The binder covered a surface of a DUF427 domain-containing protein made of strands and neighbouring loops, where aromatic side chains lay among charged residues and exposed backbone groups.

Target sequence: MARITIRKAEGTWTVRAGGAVLAESRNALELTEGDYPFVIYFPRADIAMAFLDETEQFSHCPYKGDARYFSIITKSQTLENAAWSYESPKPDVAEIKDHIAFYATESVTVERV

Starting design, an 89-residue helical minibinder: QELTEEEVEEIFHPDLMAQVLRGALEVEELSPAEVAAAAERLLAIIREVGGPFIADIYEQIYRAASPTQQQNFVAFHKQRVEEARARKQ

Co-folded model of the target and the binder:
């Protein structure tokens, strides 16, 4: 079993898509599973939700629960199902409730500032 | 040799896909042509065995990824498929 660790992400983190700043938070969470690179989870309150459209896509993680997905909608592009959230996370990862994480692809930058 | 639905779900776990994009992993180096060919073969496995929503997520991530991310992403998943097939022998 991969060990899951959640802790406050140090510093201020941002999500950008093209020229749009989708999120900026001093309260983001860093989730680490085993030896894999971390994922940053942003509190919904720190996200510009107008850029996100919830979709009908879902997935299941045996360790975290059921994920819901969002597309990123900017002026220039739509990035389908580029963000996800666990709305009813399992007890061991309850801290990520009401947080959204983003795929760090070519068009989406997730970084500490 | 044929993967089960459960094995495909474990190999192509969407959260793991995000983690692979974020960092450097020890993976085989593939040429651009090898990446494209392997990506198509992996997508076929996912769609046939894992179903359309996992396949859509895989394809959406692959298309959005940079060329370097695509190489790492494809090489990683190819290795996981090979490992799973080896366990069945």
């Amino acid at each position: 079993m991969a060990r899951i660790t959640i802790r406050k992400a140090e510093g201020t983190w941002t999500v950008r898509a093209g020229g749009a700043v989708l999120a900026e938070s001093r309260n983001a969470l860093e989730l680490t599973e085993g030896d894999y690179p971390f994922v940053i989870y942003f509190p919904r309150a720190d996200i510009a939700m107008a850029f996100l459209d919830e979709t009908e896509q879902f997935s299941h993680c045996p360790y975290k629960g059921d994920a819901r997905y969002f597309s990123i909608i900017t002026k220039s592009q739509t990035l389908e199902n580029a963000a996800w959230s666990y709305e009813s996370p399992k007890p061991d990862v309850a801290e990520i409730k009401d947080h959204i994480a983003f795929y760090a692809t070519e068009s989406v930058t997730v970084e500490r500032v | 040799q044929e993967l089960t639905e459960e094995e495909v779900e474990e190999i192509f776990h969407p959260d793991l896909m995000a983690q692979v994009l974020r960092g450097a992993l020890e993976v085989e180096e593939l040429s651009p042509a090898e990446v494209a060919a392997a990506a198509e073969r992996l997508l076929a496995i996912i769609r046939e065995v894992g179903g359309p929503f996992i396949a859509d997520i895989y394809e959406q991530i692959y298309r959005a990824a940079s060329p370097t991310q695509q190489q790492n992403f494809v090489a990683f998943h190819k290795q996981r498929v090979e490992e799973a097939r080896a366990r069945k022998q």

All structures and outcomes here came from computation, and none was measured in the lab. Substitutions are always in the binder, and target residues are labelled as such.

## Candidate 1

The L16->F, F53->S, Q69->F variant was predicted to bind far worse than the start. Originally, L16 had rested on target Y36, F53 had covered target Q57 and F58, and Q69 had hydrogen-bonded to the backbone of target A104. The variant could not be placed reliably, leaving the cause unresolved.

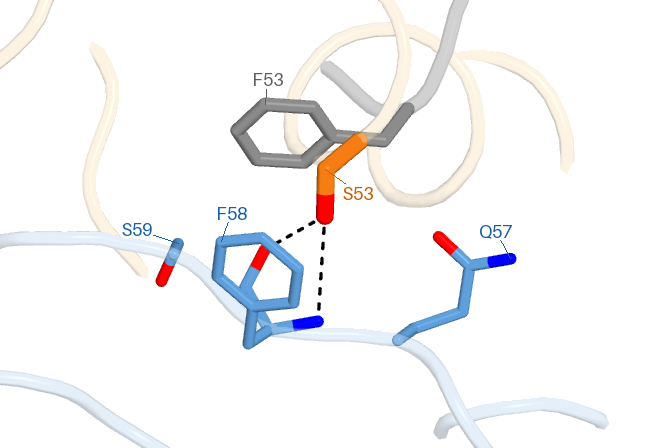
F53->S near target Q57, F58 and S59, with the old side chain gray, the new one orange and target residues blue. Throughout, dashed lines are the polar contacts of just the one model drawn; the description keeps to bonds found in a majority of the models.

## Candidate 2

After F53->N, I57->T, A64->M and S66->N, predicted binding remained comparable. N53 and T57 traded packing for hydrogen bonds to target Q57, perhaps an even exchange beside a polar side chain. M64 still touched target T105 but lost the backbone bond to target E106, against which N66 still packed. The start remained the working design.

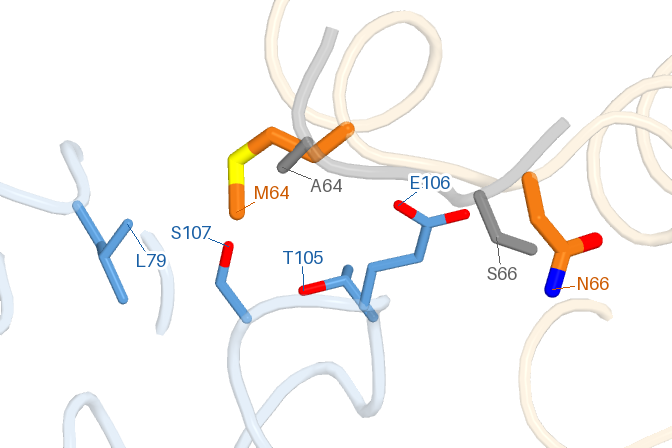
A64->M and S66->N beside target T105 and E106.

## Candidate 3

The I57->Q variant was expected to bind more tightly, and became the working design. In helix 4, isoleucine had leaned on target Q57 and Y69, whereas glutamine hydrogen-bonded to the backbone of target N81. Binder Q60 lost its bonds to target E80 and N81, but F53 and P14 gained packing. An amide able to reach exposed loop backbone apparently suited this spot.

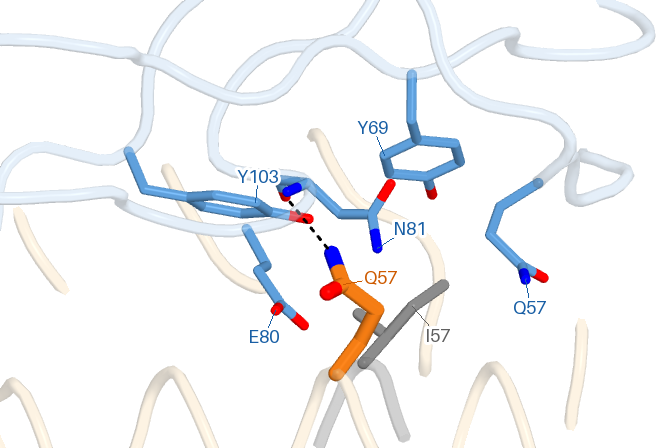
I57->Q among target Q57, Y69 and N81.

## Candidate 4

With H13->S, predicted engagement strengthened, and the substitution was kept. The histidine, in the loop before helix 2, had touched target C61, while serine had no stable partner. Binder E6 gained contact with target P62, so a smaller residue may have let helix 1 settle against that loop.

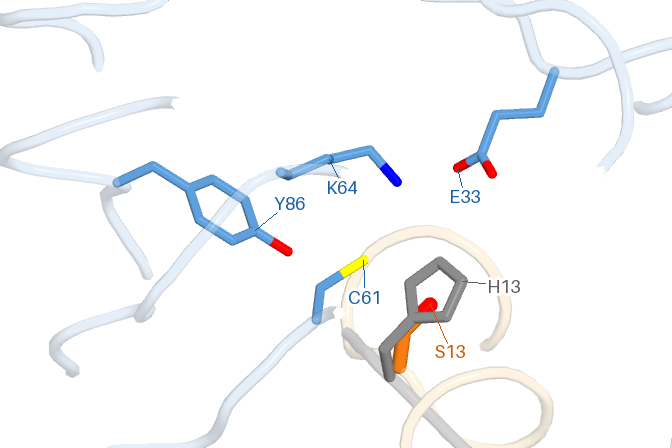
H13->S near target C61, K64 and Y86.

## Candidate 5

Modelled binding improved under L16->M and L21->N, and both were carried forward. M16 in helix 2 kept the contact with target Y36, N21 gave up leucine's contact with target Y103, and Q19 lost contacts too. Flexible methionine may have fitted the ring better, but the contacts did not explain the gain.

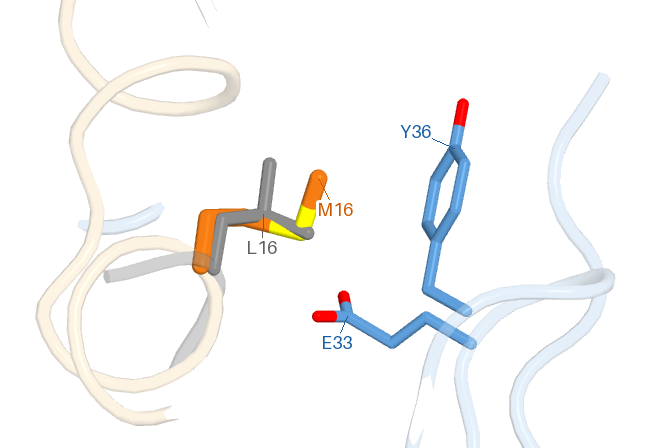
L16->M beside target E33 and Y36.

## Candidate 6

The I54->L variant was predicted to bind about equally and was not adopted. This helix 4 position loosened its contact with target S59, while binder S13 picked up target C61, possibly in compensation.

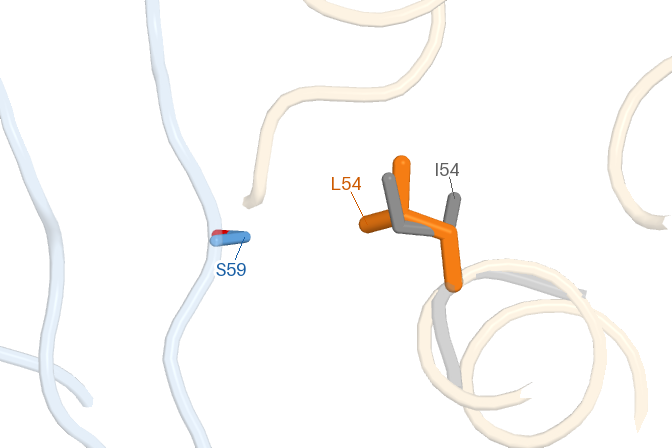
I54->L beside target S59.

## Candidate 7

After E9->Q, Q19->L, R22->E and F53->D, predicted binding deteriorated. Q9, L19 and E22 kept their partners, but D53 lost the phenylalanine's contacts with target Y69 and N81, and binder E10 and P14 also lost packing. The two new carboxylates may have been unwelcome, though neither was isolated here.

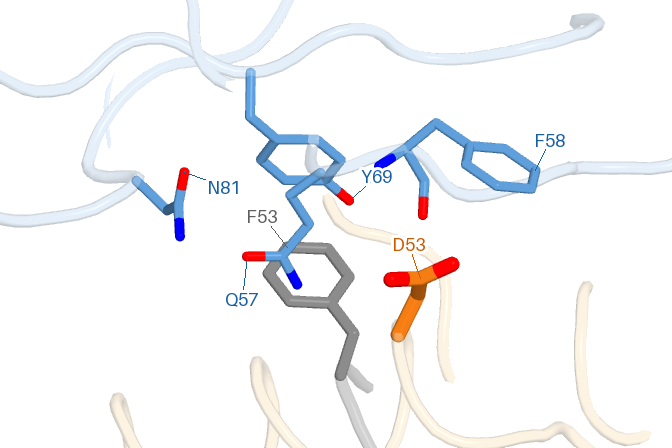
F53->D among target Q57, F58, Y69 and N81.

## Candidate 8

The S13->Y, R22->F variant was expected to bind far less tightly than the working design. Yet both rings found partners: Y13 hydrogen-bonded to target R3 and E33, and F22 left target P37 for target W13, F38, I40 and V110. Binder P14 lost target Y103. Since shrinking position 13 had helped, a bulky tyrosine there plausibly disturbed the seating of helix 2.

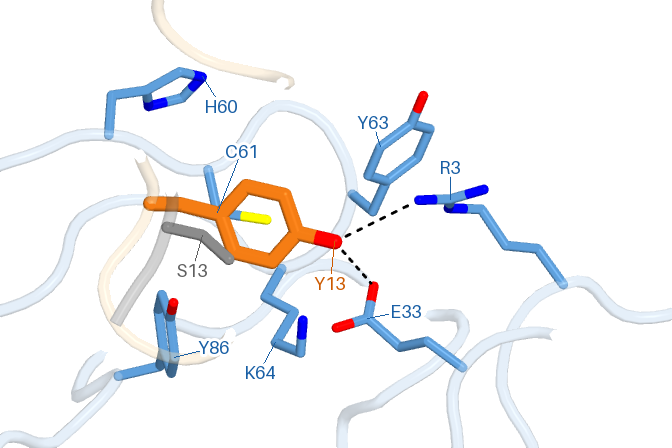
S13->Y among target R3, E33, C61 and Y63.

## Candidate 9

With Y58->F, modelled engagement held steady, and the working design was unchanged. Neither ring at this helix 4 position made lasting contact with the target, so the hydroxyl presumably mattered little.

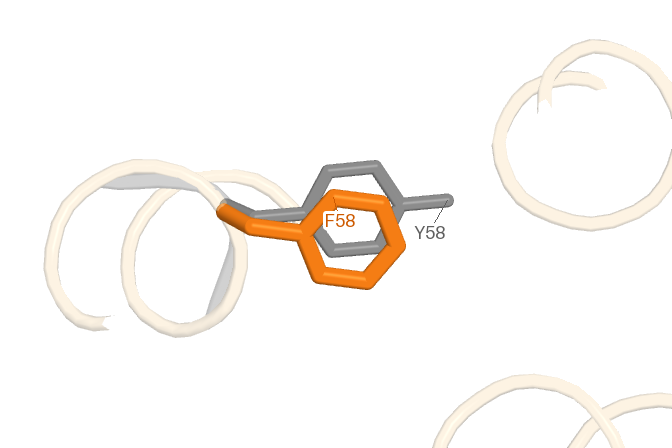
Y58->F, with no target residue close enough to draw.

## Candidate 10

Under S13->V, D15->V, M16->R and I54->Y, predicted binding was severely impaired, and no dependable pose emerged. D15 in helix 2 had formed a salt bridge with target K64 and hydrogen bonds with target Y41 and Y86. Valine could supply none of these, making it a likely culprit, although packing on target Y36 and S59 was also at stake.

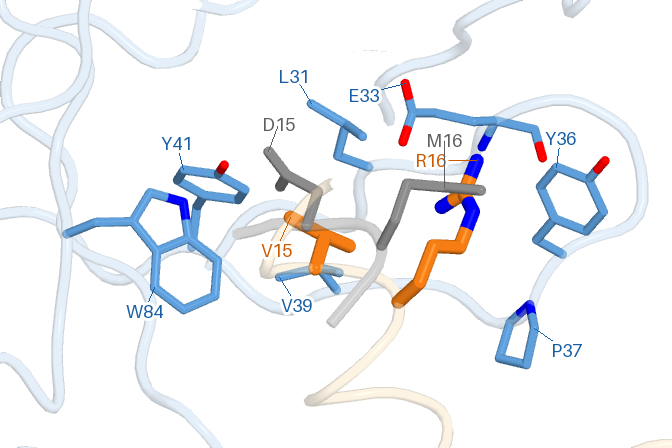
D15->V and M16->R laid onto the earlier design's pose, near target Y36, Y41 and W84.

## Candidate 11

The F53->I, I54->H, E83->I variant was predicted to bind far worse. I53 only grazed target Q57, H54 let go of target S59, and I83 in helix 5 had no steady partner. Binder Q57 also lost its bond to target N81, suggesting that the two adjacent substitutions had loosened helix 4.

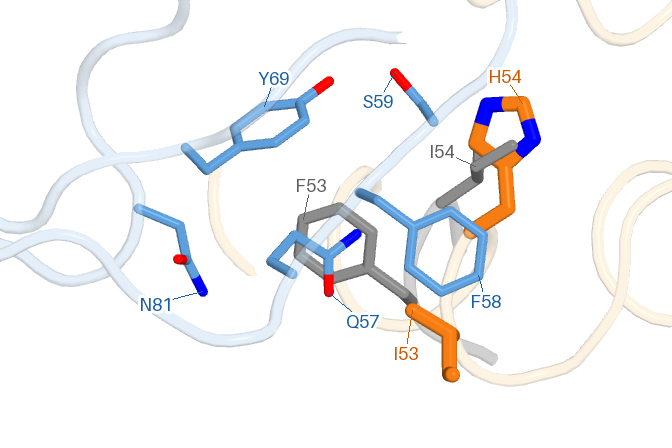
F53->I and I54->H near target Q57, F58 and S59.

## Candidate 12

After E9->F, M16->Y and A18->Y, computed binding deteriorated sharply. Y16 added a hydrogen bond to target E33 and Y18 stayed on target Y103, but F9 merely brushed target H60, and binder E10 lost target P62. The larger rings may have crowded a close-fitting surface.

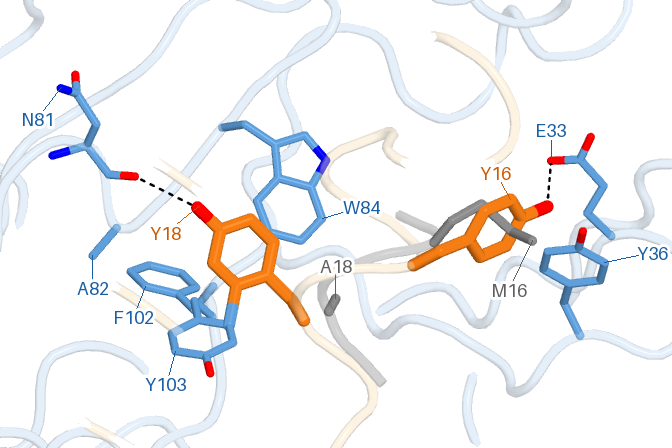
M16->Y and A18->Y near target E33, Y36, W84 and Y103.

## Candidate 13

The E6->L, M17->V, Q57->R variant was expected to bind much less tightly. L6 lost target P62, while V17 stayed on target Y103. R57 bonded to target Y69 instead of the target N81 backbone, and binder F53 lost both those residues. The longer arginine may have displaced its neighbour.

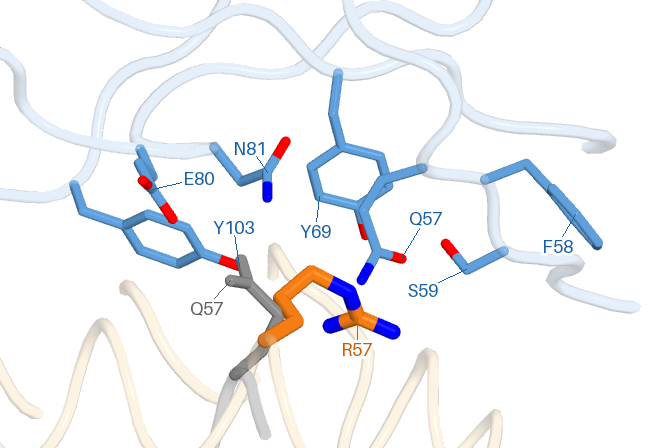
Binder Q57->R near target Y69 and N81.

## Candidate 14

With E10->L, D15->G, Q57->F and I61->E, predicted engagement fell steeply, leaving no trustworthy pose. Glycine removed the D15 carboxylate, phenylalanine could not hydrogen-bond to target N81, and glutamate put a charge where I61 had met target Y103. Any of these, or disturbing E10 beside target P62 and Y63, could have contributed.

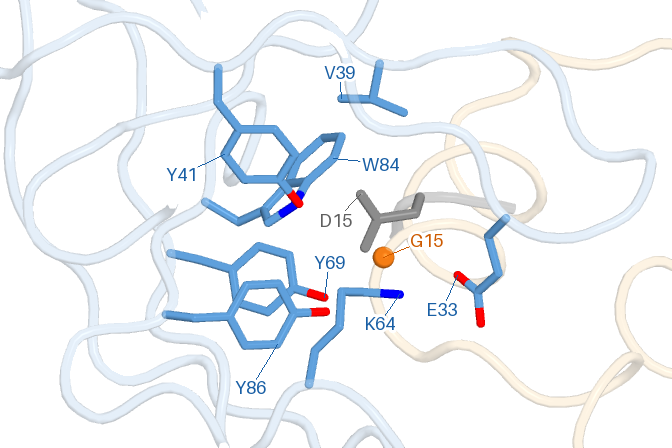
D15->G among target Y41, K64, W84 and Y86.

## Candidate 15

Modelled binding improved under A39->K, I54->L and Y58->F, and all three entered the working design. K39 in helix 3 and F58 had no steady target contact, and L54 only skimmed target S59. Elsewhere, binder N21 gained a bond to the backbone of target F102, and A18 reached target V39. Since I54->L and Y58->F had each been neutral alone, the benefit probably arose indirectly from K39 or the combination.

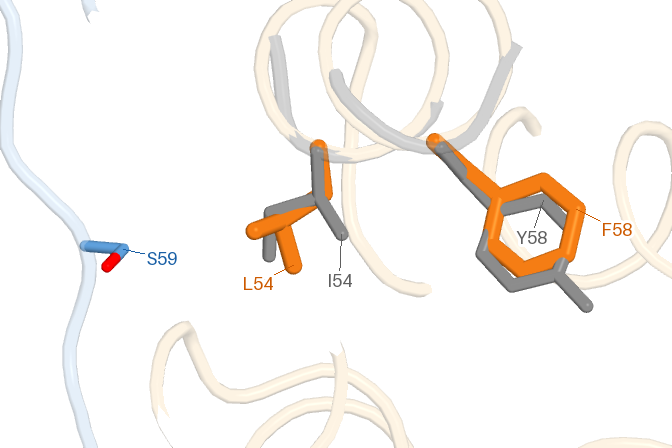
I54->L and Y58->F with target S59.

## Candidate 16

The F53->D variant was predicted to bind about equally and was not kept. Aspartate exchanged the ring's broad packing for a backbone hydrogen bond with target Q57, while binder Q57 picked up target Y69. The ring thus seemed replaceable, casting suspicion on the other substitutions in candidate 7, although the background differed.

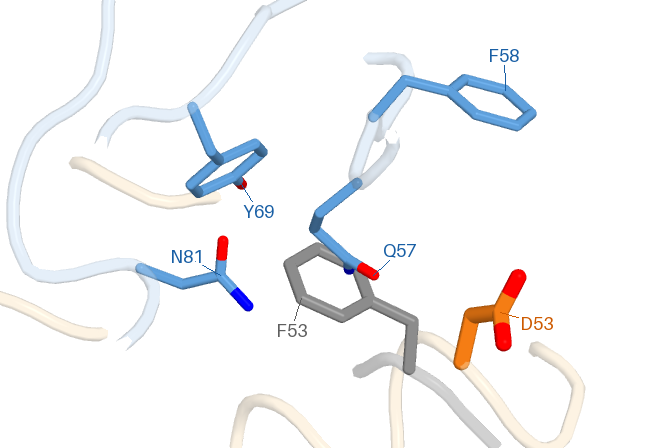
F53->D beside target Q57, F58, Y69 and N81.

## Candidate 17

After Q19->I, N21->Q and F53->I, predicted binding deteriorated greatly. I19 replaced a hydrogen bond to the target P37 backbone with packing. The longer Q21 kept its bond to target A104 but lost target F102 and Y103, and I53 no longer reached target Y69 or N81. Because aspartate had been tolerated at 53, the lost bonds to target backbone or isoleucine's branched shape seemed likelier causes than the missing ring.

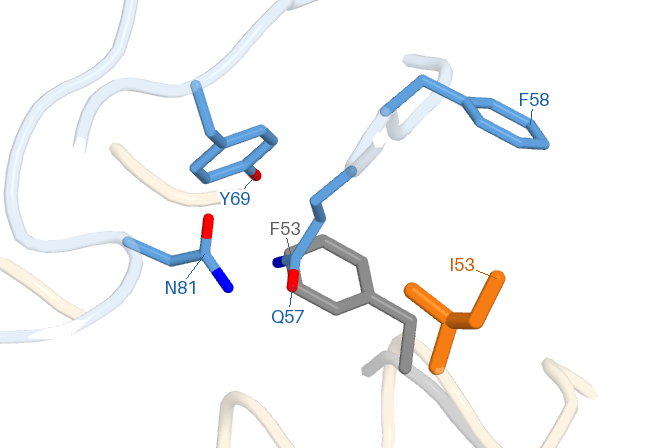
F53->I near target Q57, F58, Y69 and N81.

## Candidate 18

The E10->Y, R22->F, G51->L, A65->L variant was expected to bind more tightly, and all four were kept. Y10 in helix 1 lay against target P62 and Y63 as glutamate had, L65 newly touched target T105, and L51 had no stable partner. From its loop, F22 again reached target W13, F38, I40 and V110, a hydrophobic patch well suited to a phenyl ring. No substitution could be credited alone, but the result further implicated Y13 in candidate 8.

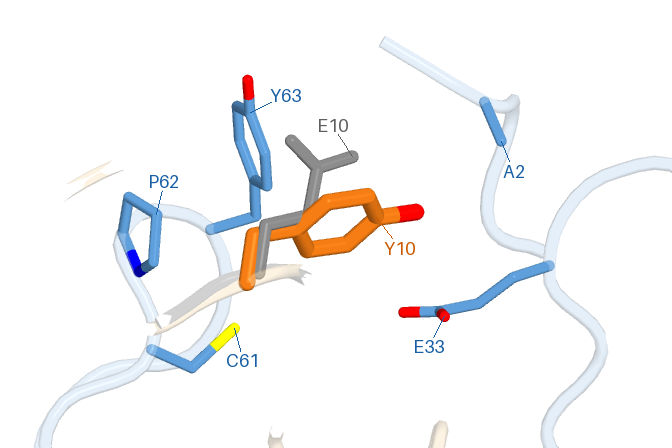
E10->Y beside target P62 and Y63.

## Candidate 19

With E9->Q, predicted engagement remained steady, so glutamate stayed. Both side chains rested on target H60 from helix 1, suggesting that this contact did not depend on charge.

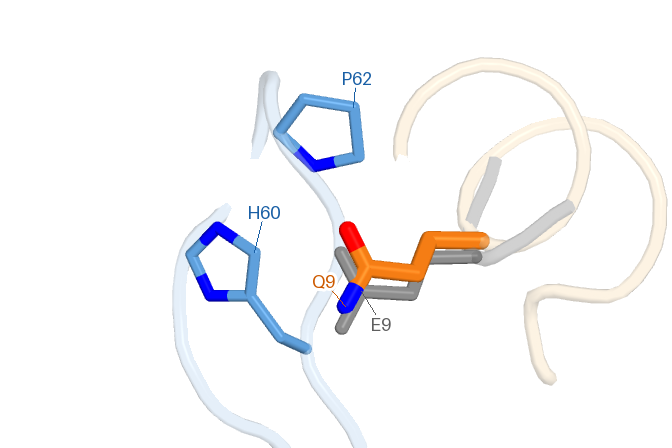
E9->Q beside target H60 and P62.

## What the predictions favored

The best design was candidate 18, predicted to bind far better than the start. It carried E10->Y, H13->S, L16->M, L21->N, R22->F, A39->K, G51->L, I54->L, I57->Q, Y58->F and A65->L.

Final sequence: QELTEEEVEYIFSPDMMAQVNFGALEVEELSPAEVAAAKERLLAIIREVGLPFLADQFEQIYRALSPTQQQNFVAFHKQRVEEARARKQ

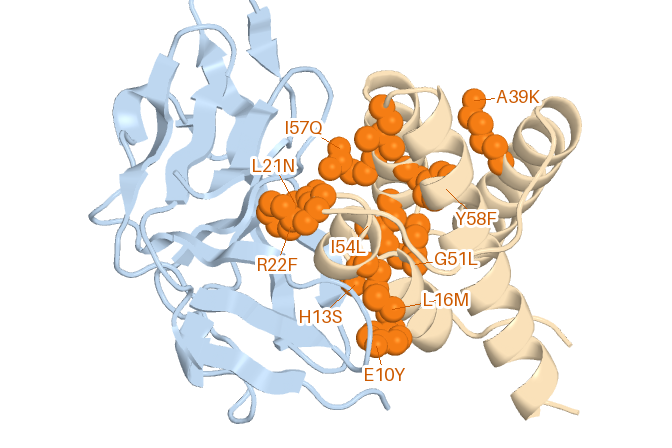
The final complex, with the target pale blue, the binder pale orange and side chains that differ from the start as orange spheres.

The predictions favored an interface centred on helix 2. D15 paired with target K64, Y41 and Y86, compact P14 and A18 lay against target W84 and Y103, and M16 covered target Y36. Around that core, they favored a small residue at 13 and amides reaching target backbone, namely asparagine at 21 and glutamine at 57. Aromatics at 10 and 22 and leucine at 65 suited the outlying patches, though they were supported only as a group. Position 9 tolerated glutamine, and 53 tolerated small polar residues.

The substitutions to avoid were all inferred from combinations: removing D15, putting large rings at 13, 16 or 18, placing isoleucine at 53, and replacing the amides at 19, 21 or 57 with side chains that lost their bonds to the target backbone.